Substitutions in a nanobody designed against a DinB family protein

Target, a DinB family protein from Bacteroidota: MKTYCKQNLEEIKNLVAQLSNEQYTYASKLLSEATIGQHVRHILEFYQSVFNGLDSKIVNYDHRKRNLSIETDKDFAIQIMDSINTRLALEIADEPLVLEGNFCAEEGNQIQIKTTLFRELAYCLEHSIHHQALIKVGLLELNCASIIDETFGLAPATIRYKKECAQ

Starting nanobody, numbered sequentially along the chain: EVQLVESGGGLVQPGGSLRLSCAASGRTFSIQDFGWFRQAPGKGRELVASIQLEDGETYYPDSVEGRFTISRDNAKRMVYLQMNSLRAEDTAVYYCAALADISGNDDTIYWGQGTQVTVSS

Folding the sequences together gives this model.
């Protein structure tokens, strides 16, 4: 699990390193004025929520801390990606956690679900792949899509299927 | 909706100090994080300081670390940037910014109009 998260984050880091800060913060018309930086921030803050929940054994993505610098400073975002990757390299074993959240549109419906660290990391990876697909839209608008390969933002199963169908 | 108004810009000599202020109004309870940004002529906008509202944690890029200090007064809805040991390369328009939570999973950045800082002898 950890290896796949690290590889995915390294792919995102390599992209962000190639962008100017103007490109990183460009308000995309196709994304309803969202920026590549905004999507990167969402990816990284989910990982941070998991690691910040390890002491309490509780993960709550609704209560994640937001950090303006991740969205607006590509060099800081790279530092955070490096920090997450270091943390993933040092993590030793799966462990029980509680996922806490409100999955209702109404206030006051907080629930708790049994989960594990590796299950939440798998969710962070899937969440990352979703945002990478949106980042690709932003790159196409900027005419920068050449800096990523065709598999960027694709689920692993989709990549395996395409490899099987390639002649 | 959040409105941000900067003040305190002006002309200062190299090595001097200046304090910028940012007044926030409107839906300020939704603010999670404040930042100061600058934009020099012909350059992109860059972050120079940020502060998280919840725990007061700050961040500074290397170019200003040790010279600039961000602070806040939550009761007055104010954010400040103390700039010391100013250099010619610090000349820019300075913008206050706030990251505000629109809903539990949706947020946006609000920007002020900017205040000019000029470092020249």
């Amino acid at each position: 699990m950890k290896t796949y998260c690290k590889q995915n984050l390294e792919e995102i880091k390599n992209l962000v390193a190639q962008l100017s800060n103007e490109q990183y913060t460009y308000a995309s018309k196709l994304l309803s004025e969202a920026t590549i930086g905004q999507h990167v921030r969402h990816i990284l803050e989910f990982y941070q929520s998991v690691f910040n929940g390890l002491d309490s054994k509780i993960v709550n993505y609704d209560h994640r801390k937001r950090n303006l610098s991740i969205e607006t400073d590509k060099d800081f975002a790279i530092q955070i990606m490096d920090s997450i990757n270091t943390r993933l390299a040092l993590e030793i074993a799966d462990e029980p956690l509680v996922l806490e959240g409100n999955f209702c549109a109404e206030e006051g419906n907080q629930i708790q679900i049994k989960t594990t660290l590796f299950r939440e990391l798998a969710y962070c990876l899937e969440h990352s792949i979703h945002h990478q697909a949106l980042i690709k839209v932003g790159l196409l608008e900027l005419n920068c899509a050449s800096i990523i390969d065709e598999t960027f933002g694709l689920a692993p199963a989709t990549i395996r299927y395409k490899k099987e169908c390639a002649q | 909706e959040v409105q941000l108004v900067e003040s305190g810009g002006g002309l200062v000599q190299p090595g001097g100090s200046l304090r910028l202020s940012c007044a926030a109004s409107g839906r300020t309870f939704s603010i999670q994080d404040f930042g100061w940004f600058r934009q020099a002529p012909g350059k992109g906008r860059e972050l120079v300081a940020s502060i998280q509202l919840e725990d007061g944690e700050t961040y500074y890029p290397d170019s200003v670390e040790g010279r600039f200090t961000i602070s806040r007064d939550n009761a007055k809805r104010m954010v400040y940037l103390q700039m010391n040991s100013l250099r010619a390369e610090d000349t820019a328009v300075y913008y206050c910014a706030a990251l505000a939570d629109i809903s539990g999973n949706d947020d946006t950045i609000y920007w002020g109009q900017g205040t000019q800082v000029t470092v020249s002898s």

All structures and outcomes described here are computational predictions, not laboratory measurements.

1. F34Y+D101E alters CDR1 and CDR3 of the starting nanobody, whose pose is too uncertain to assign contacts to either residue. Set against the start, the variant's predicted affinity comes out far ahead. E101 lies against target R66 and forms a salt bridge with it, while Y34 only grazes target L68. The longer acidic side chain may reach the arginine more easily, although neither substitution is tested alone. This design becomes the template, the best so far and the basis for further substitutions.

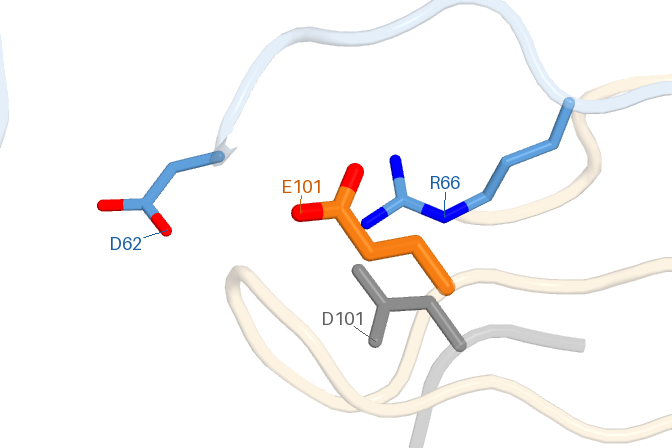
D101E near target D62 and R66, with the old side chain gray, the new one orange and target residues blue. Here and below, any dashes link polar atoms that lie close in one sampled model; the text follows the consensus of the predictions, so the two can differ.

2. Q32D+E54D+D55K changes Q32 in CDR1, which rests against target R66, and E54 and D55 in CDR2, which respectively brush target K65 and form a salt bridge with it. With the template as the baseline, the combination lowers predicted affinity. D32 adds a salt bridge and a backbone hydrogen bond to target R66, and D54 meets target K65, but K55 has no lasting contact. Binder Y59, L99 and I109 gain contacts with target S69, R41 and L68, respectively. Losing the salt bridge to target K65 may outweigh these gains in this background. The template is unchanged.

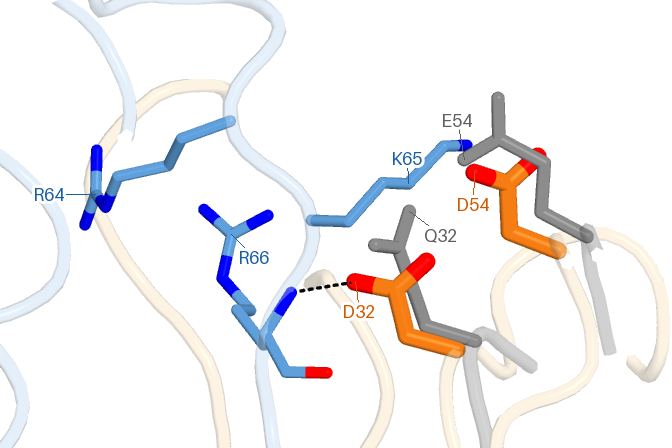
Q32D and E54D with target R64, K65 and R66.

3. L99Y+N105K replaces two CDR3 residues: L99, which sits against target R66, N67 and L68, and N105, which hydrogen-bonds to target R64. Predicted binding gets much worse, and the nanobody can no longer be placed reliably. Tyrosine may be too bulky for the leucine's space, and lysine may be repelled by the target's arginine-bearing loop. Neither substitution is kept.

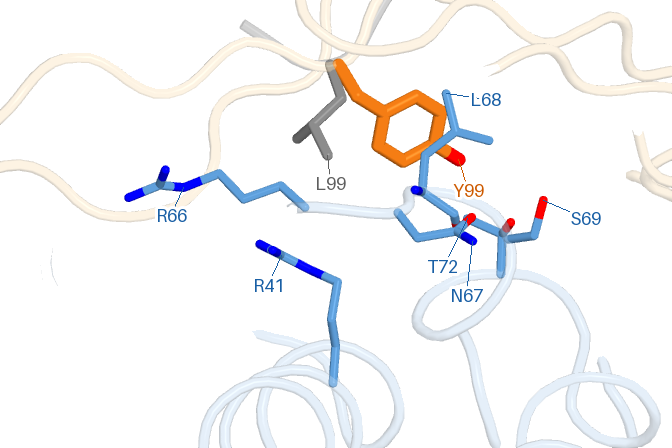
L99Y, laid onto the template's pose, with target R41, R66, N67, L68, S69 and T72.

4. Y34N+L99I changes Y34, at the margin of target L68, and L99, in contact with target R66, N67 and L68. With these swapped in, the nanobody is predicted to be a weaker binder. N34 remains marginal, and I99 keeps target R66 and L68 but exchanges N67 for R41. Elsewhere, binder D33 meets target N67, E54 forms a salt bridge with target K65, and N105 makes a backbone hydrogen bond to target R64. These contacts do not explain the decline, and the template stands.

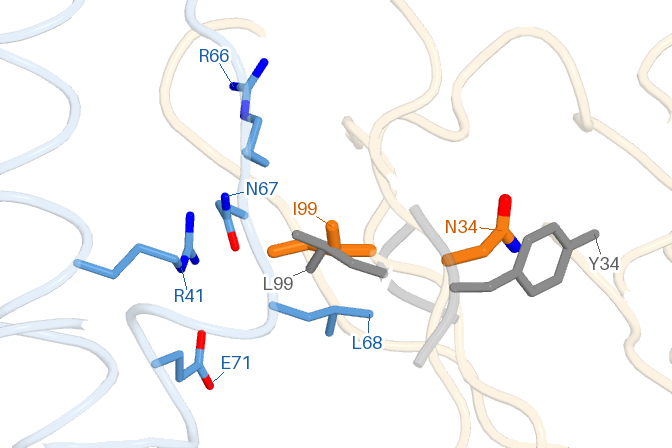
L99I and Y34N with target R41, R66, N67, L68 and E71.

5. S50G+D107E removes the CDR2 hydroxyl that hydrogen-bonds to target S69 and lengthens the CDR3 aspartate that forms salt bridges with target R41 and R66. The modelled interaction is greatly weakened, leaving no dependable pose. Glutamate preserves the charge, so the cause may be its extra reach, the missing serine hydrogen bond, or both. The pair is discarded.

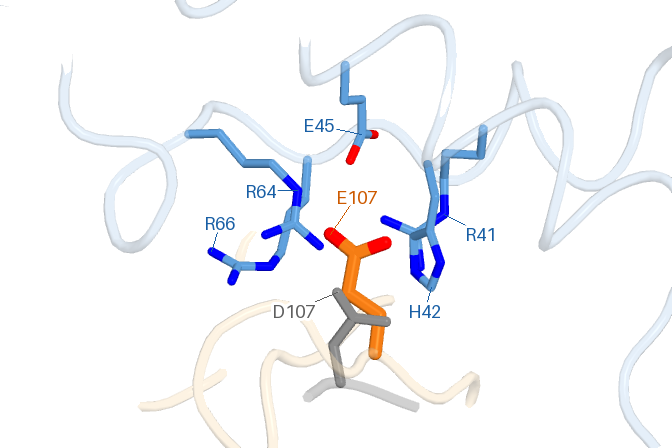
D107E, laid onto the template's pose, with target R41, H42, E45, R64 and R66.

6. D33S+G35R falls in CDR1, where D33 lies against target L68 and hydrogen-bonds to its backbone, and G35 just reaches the same leucine. The variant's predicted affinity comes out far behind the template's, and its placement is uncertain. A long, charged arginine probably fits poorly where glycine left room beside a hydrophobic residue, although this design alone cannot separate the substitutions. The template is retained.

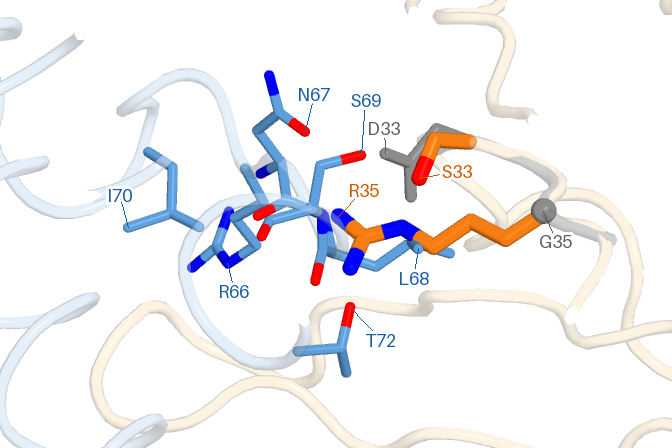
G35R and D33S, laid onto the template's pose, with target R66, N67, L68, S69, I70 and T72.

7. Y59N+A98V+D107F changes three positions. Y59 in CDR2 hydrogen-bonds to target D73 and rests on D73 and F76, A98 in CDR3 has no persistent contact, and D107 pairs with target R41 and R66. Relative to the template, the combination sharply lowers predicted affinity, and no trustworthy pose emerges. Asparagine lacks the tyrosine's ring and reach, and phenylalanine cannot form salt bridges, so two anchors are plausibly lost together. None of the three is kept.

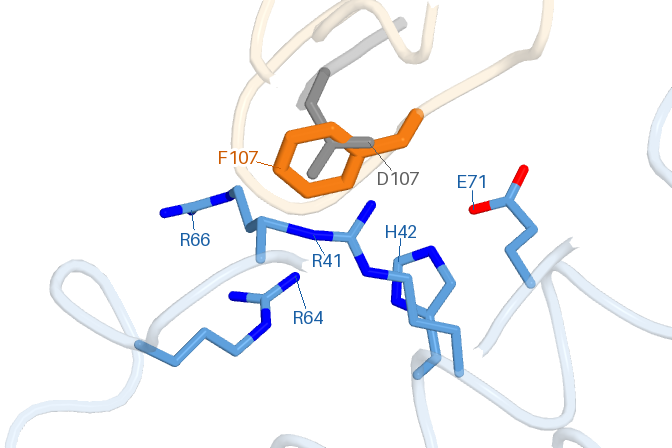
D107F with target R41, H42, R64, R66 and E71.

8. D33S+E54D shortens D33, the hydrogen-bond partner of the target L68 backbone, and E54, which only skims target K65. Predicted binding gets better. S33 preserves both the hydrogen bond and the close contact with target L68, while D54 forms a salt bridge with target K65. The gain may come from that ion pair or from removing a charge beside the leucine. Serine is evidently tolerated, which points to G35R as the likelier problem in design 6. This design becomes the template.

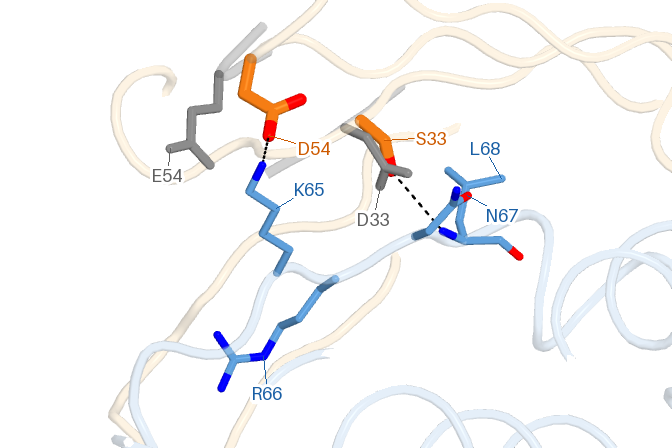
D33S and E54D with target K65, R66, N67 and L68.

9. A97G+G104P alters CDR3 at A97, on the fringe of target L68, and G104, which makes a backbone hydrogen bond to target R66. These substitutions yield a stronger predicted binder. G97 remains peripheral, whereas P104 rests against target D62 and makes backbone hydrogen bonds to target R64 and R66. Binder N105 loses its hydrogen bond to target R64. Proline may stiffen CDR3 in a shape that matches the target loop, though its effect is not isolated. Both substitutions enter the template.

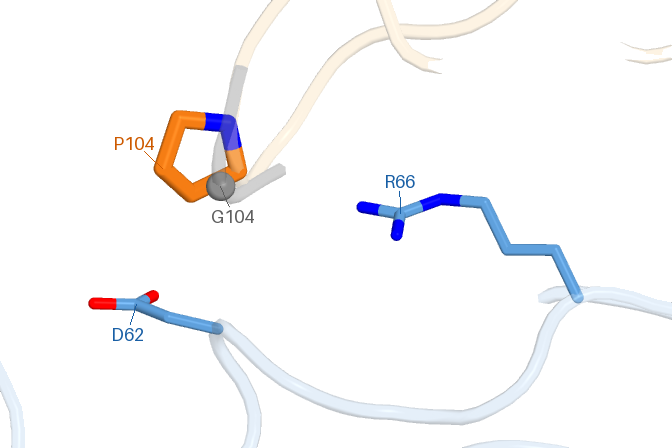
G104P with target D62 and R66.

10. D54W+D107Y puts aromatic rings in place of two aspartates. D54 pairs with target K65, and D107 pairs with target R41 and R66 while lying near the like-charged target E71. The predicted interaction is weakened. The nanobody adopts a different pose, in which Y107 touches target L31 and V137 and W54 has no stable partner. Removing the salt bridges probably releases it from the basic patch, and the new hydrophobic contacts do not appear to compensate. The template stands.

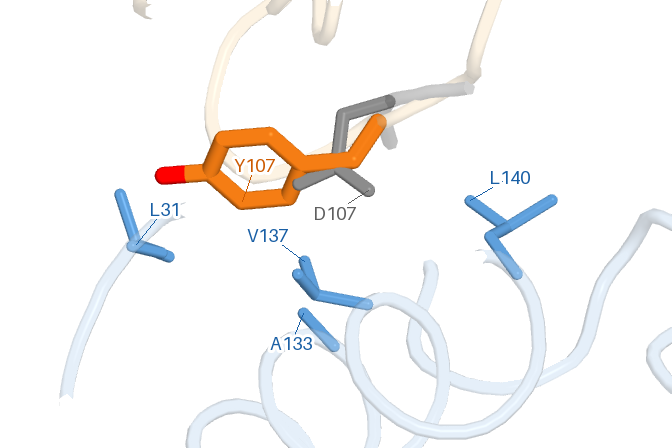
D107Y, with the previous binder laid onto the new pose, near target L31, A133, V137 and L140.

11. S33E+Y59F changes S33, which hydrogen-bonds to the target L68 backbone, and Y59, which contacts target D73 and F76. Against the template, computed affinity comes out far behind, with no well-defined pose. Phenylalanine keeps the ring but lacks the hydroxyl to bond with target D73, and glutamate may be too long for the space beside target L68. Either could be responsible, and neither is kept.

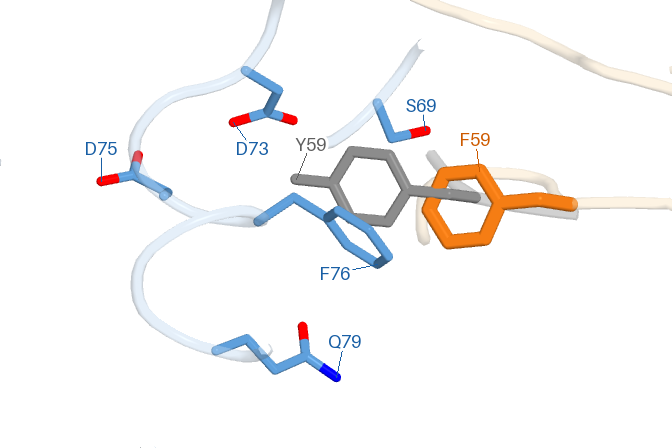
Y59F with target S69, D73, D75, F76 and Q79.

12. G35M+Y59L+S103Y replaces G35 and the CDR3 residue S103, in slight contact with target L68 and R66 respectively, along with Y59, the partner of target D73 and F76. Taking the template as the baseline, the combination greatly lowers predicted affinity, and the pose is unresolved. Leucine offers no hydrogen bond to target D73, and the larger residues at 35 and 103 may crowd the interface. The template is unchanged.

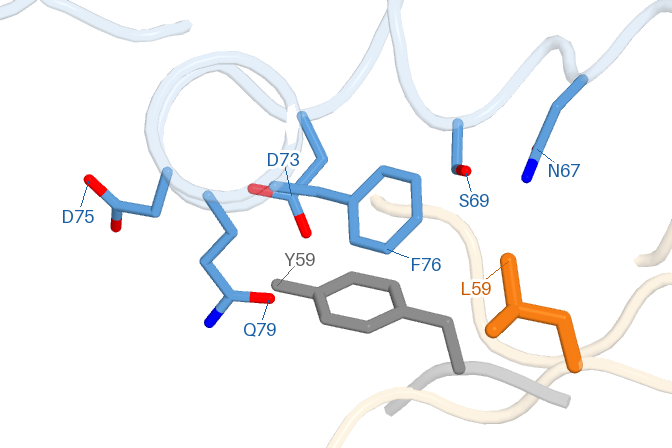
Y59L with target N67, S69, D73, D75, F76 and Q79.

13. G35M+Y59M again changes the glycine beside target L68 and the tyrosine on target D73 and F76, this time leaving S103 intact. Predicted binding gets much worse, again without a reliable placement, so S103Y is not needed for such a loss. Crowding at 35 and removal of the aromatic hydrogen-bond donor at 59 both remain plausible causes. The pair is discarded.

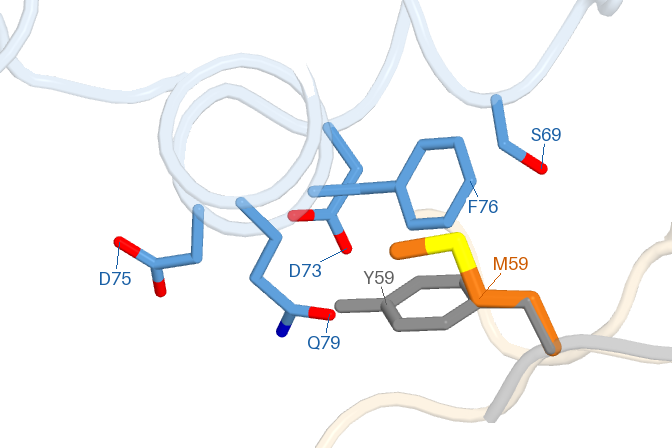
Y59M, laid onto the template's pose, with target S69, D73, D75, F76 and Q79.

14. Q32D+D55K+N105W changes Q32, which lies against target R66 and hydrogen-bonds to its backbone; D55, now only grazing target K65; and N105, loosely touching target H42, D62, R64 and R66. The result is a stronger predicted binder. D32 keeps the glutamine's contacts and adds a salt bridge to target R66, W105 settles against target F46, and K55 has no lasting contact. Binder S33 gains a hydrogen bond to the target R66 backbone and L99 reaches target R41, while D54 loses its salt bridge to target K65. Because Q32D and D55K also appear in the weaker design 2, the aromatic contact of W105 may make the difference, but the templates differ too. All three are carried forward.

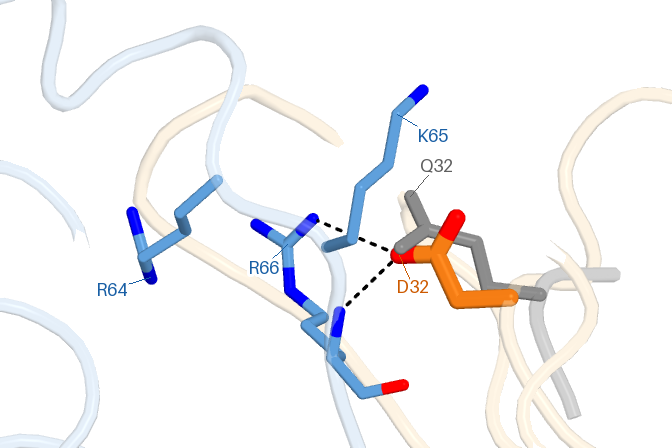
Q32D with target R64, K65 and R66.

15. S33G+Y34D changes S33, which hydrogen-bonds to the backbones of target R66 and L68, and Y34, at the edge of target L68. The predicted interaction is weakened. G33 loses those bonds and, like D34, only brushes target L68. Binder Q52 shifts its hydrogen bond from the target R66 backbone to target N67, and binder I109 meets target L68. Loss of the serine hydroxyl is a likely cause, although D34 may contribute. The template is retained.

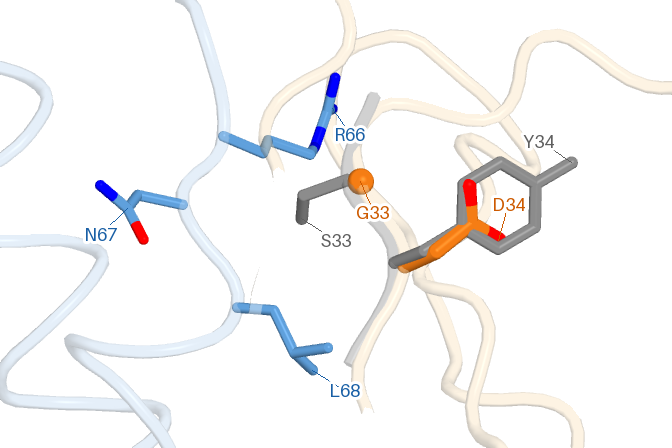
S33G and Y34D with target R66, N67 and L68.

Design 14 is the best overall, with a confidently modelled interface and predicted binding far better than that of the start. It carries Q32D+D33S+F34Y+E54D+D55K+A97G+D101E+G104P+N105W.

Final sequence: EVQLVESGGGLVQPGGSLRLSCAASGRTFSIDSYGWFRQAPGKGRELVASIQLDKGETYYPDSVEGRFTISRDNAKRMVYLQMNSLRAEDTAVYYCGALAEISPWDDTIYWGQGTQVTVSS

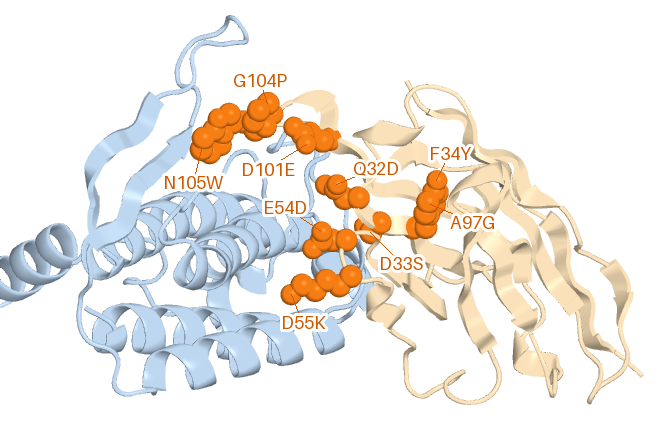
The final complex, with the target pale blue, the binder pale orange and side chains that differ from the start as orange spheres.

The predictions favor a binder that surrounds target R66 with acidic side chains: D32, E101 and D107, the last also pairing with target R41. Small polar residues supply hydrogen bonds, S33 to the backbones of target R66 and L68 and S50 to target S69, while Q52, S103 and P104 hydrogen-bond along the target loop. Hydrophobic contact comes from L99 against target R41 and R66 to L68, framework F37 against target L68 and T72, and W105 against target F46. Y59 provides both a ring for target F76 and a hydroxyl for target D73.

The predictions disfavor enlarging G35, replacing Y59, L99 or D107 even with close relatives, and placing glutamate or glycine at binder position 33. Because every design combines substitutions, each of these preferences is an inference.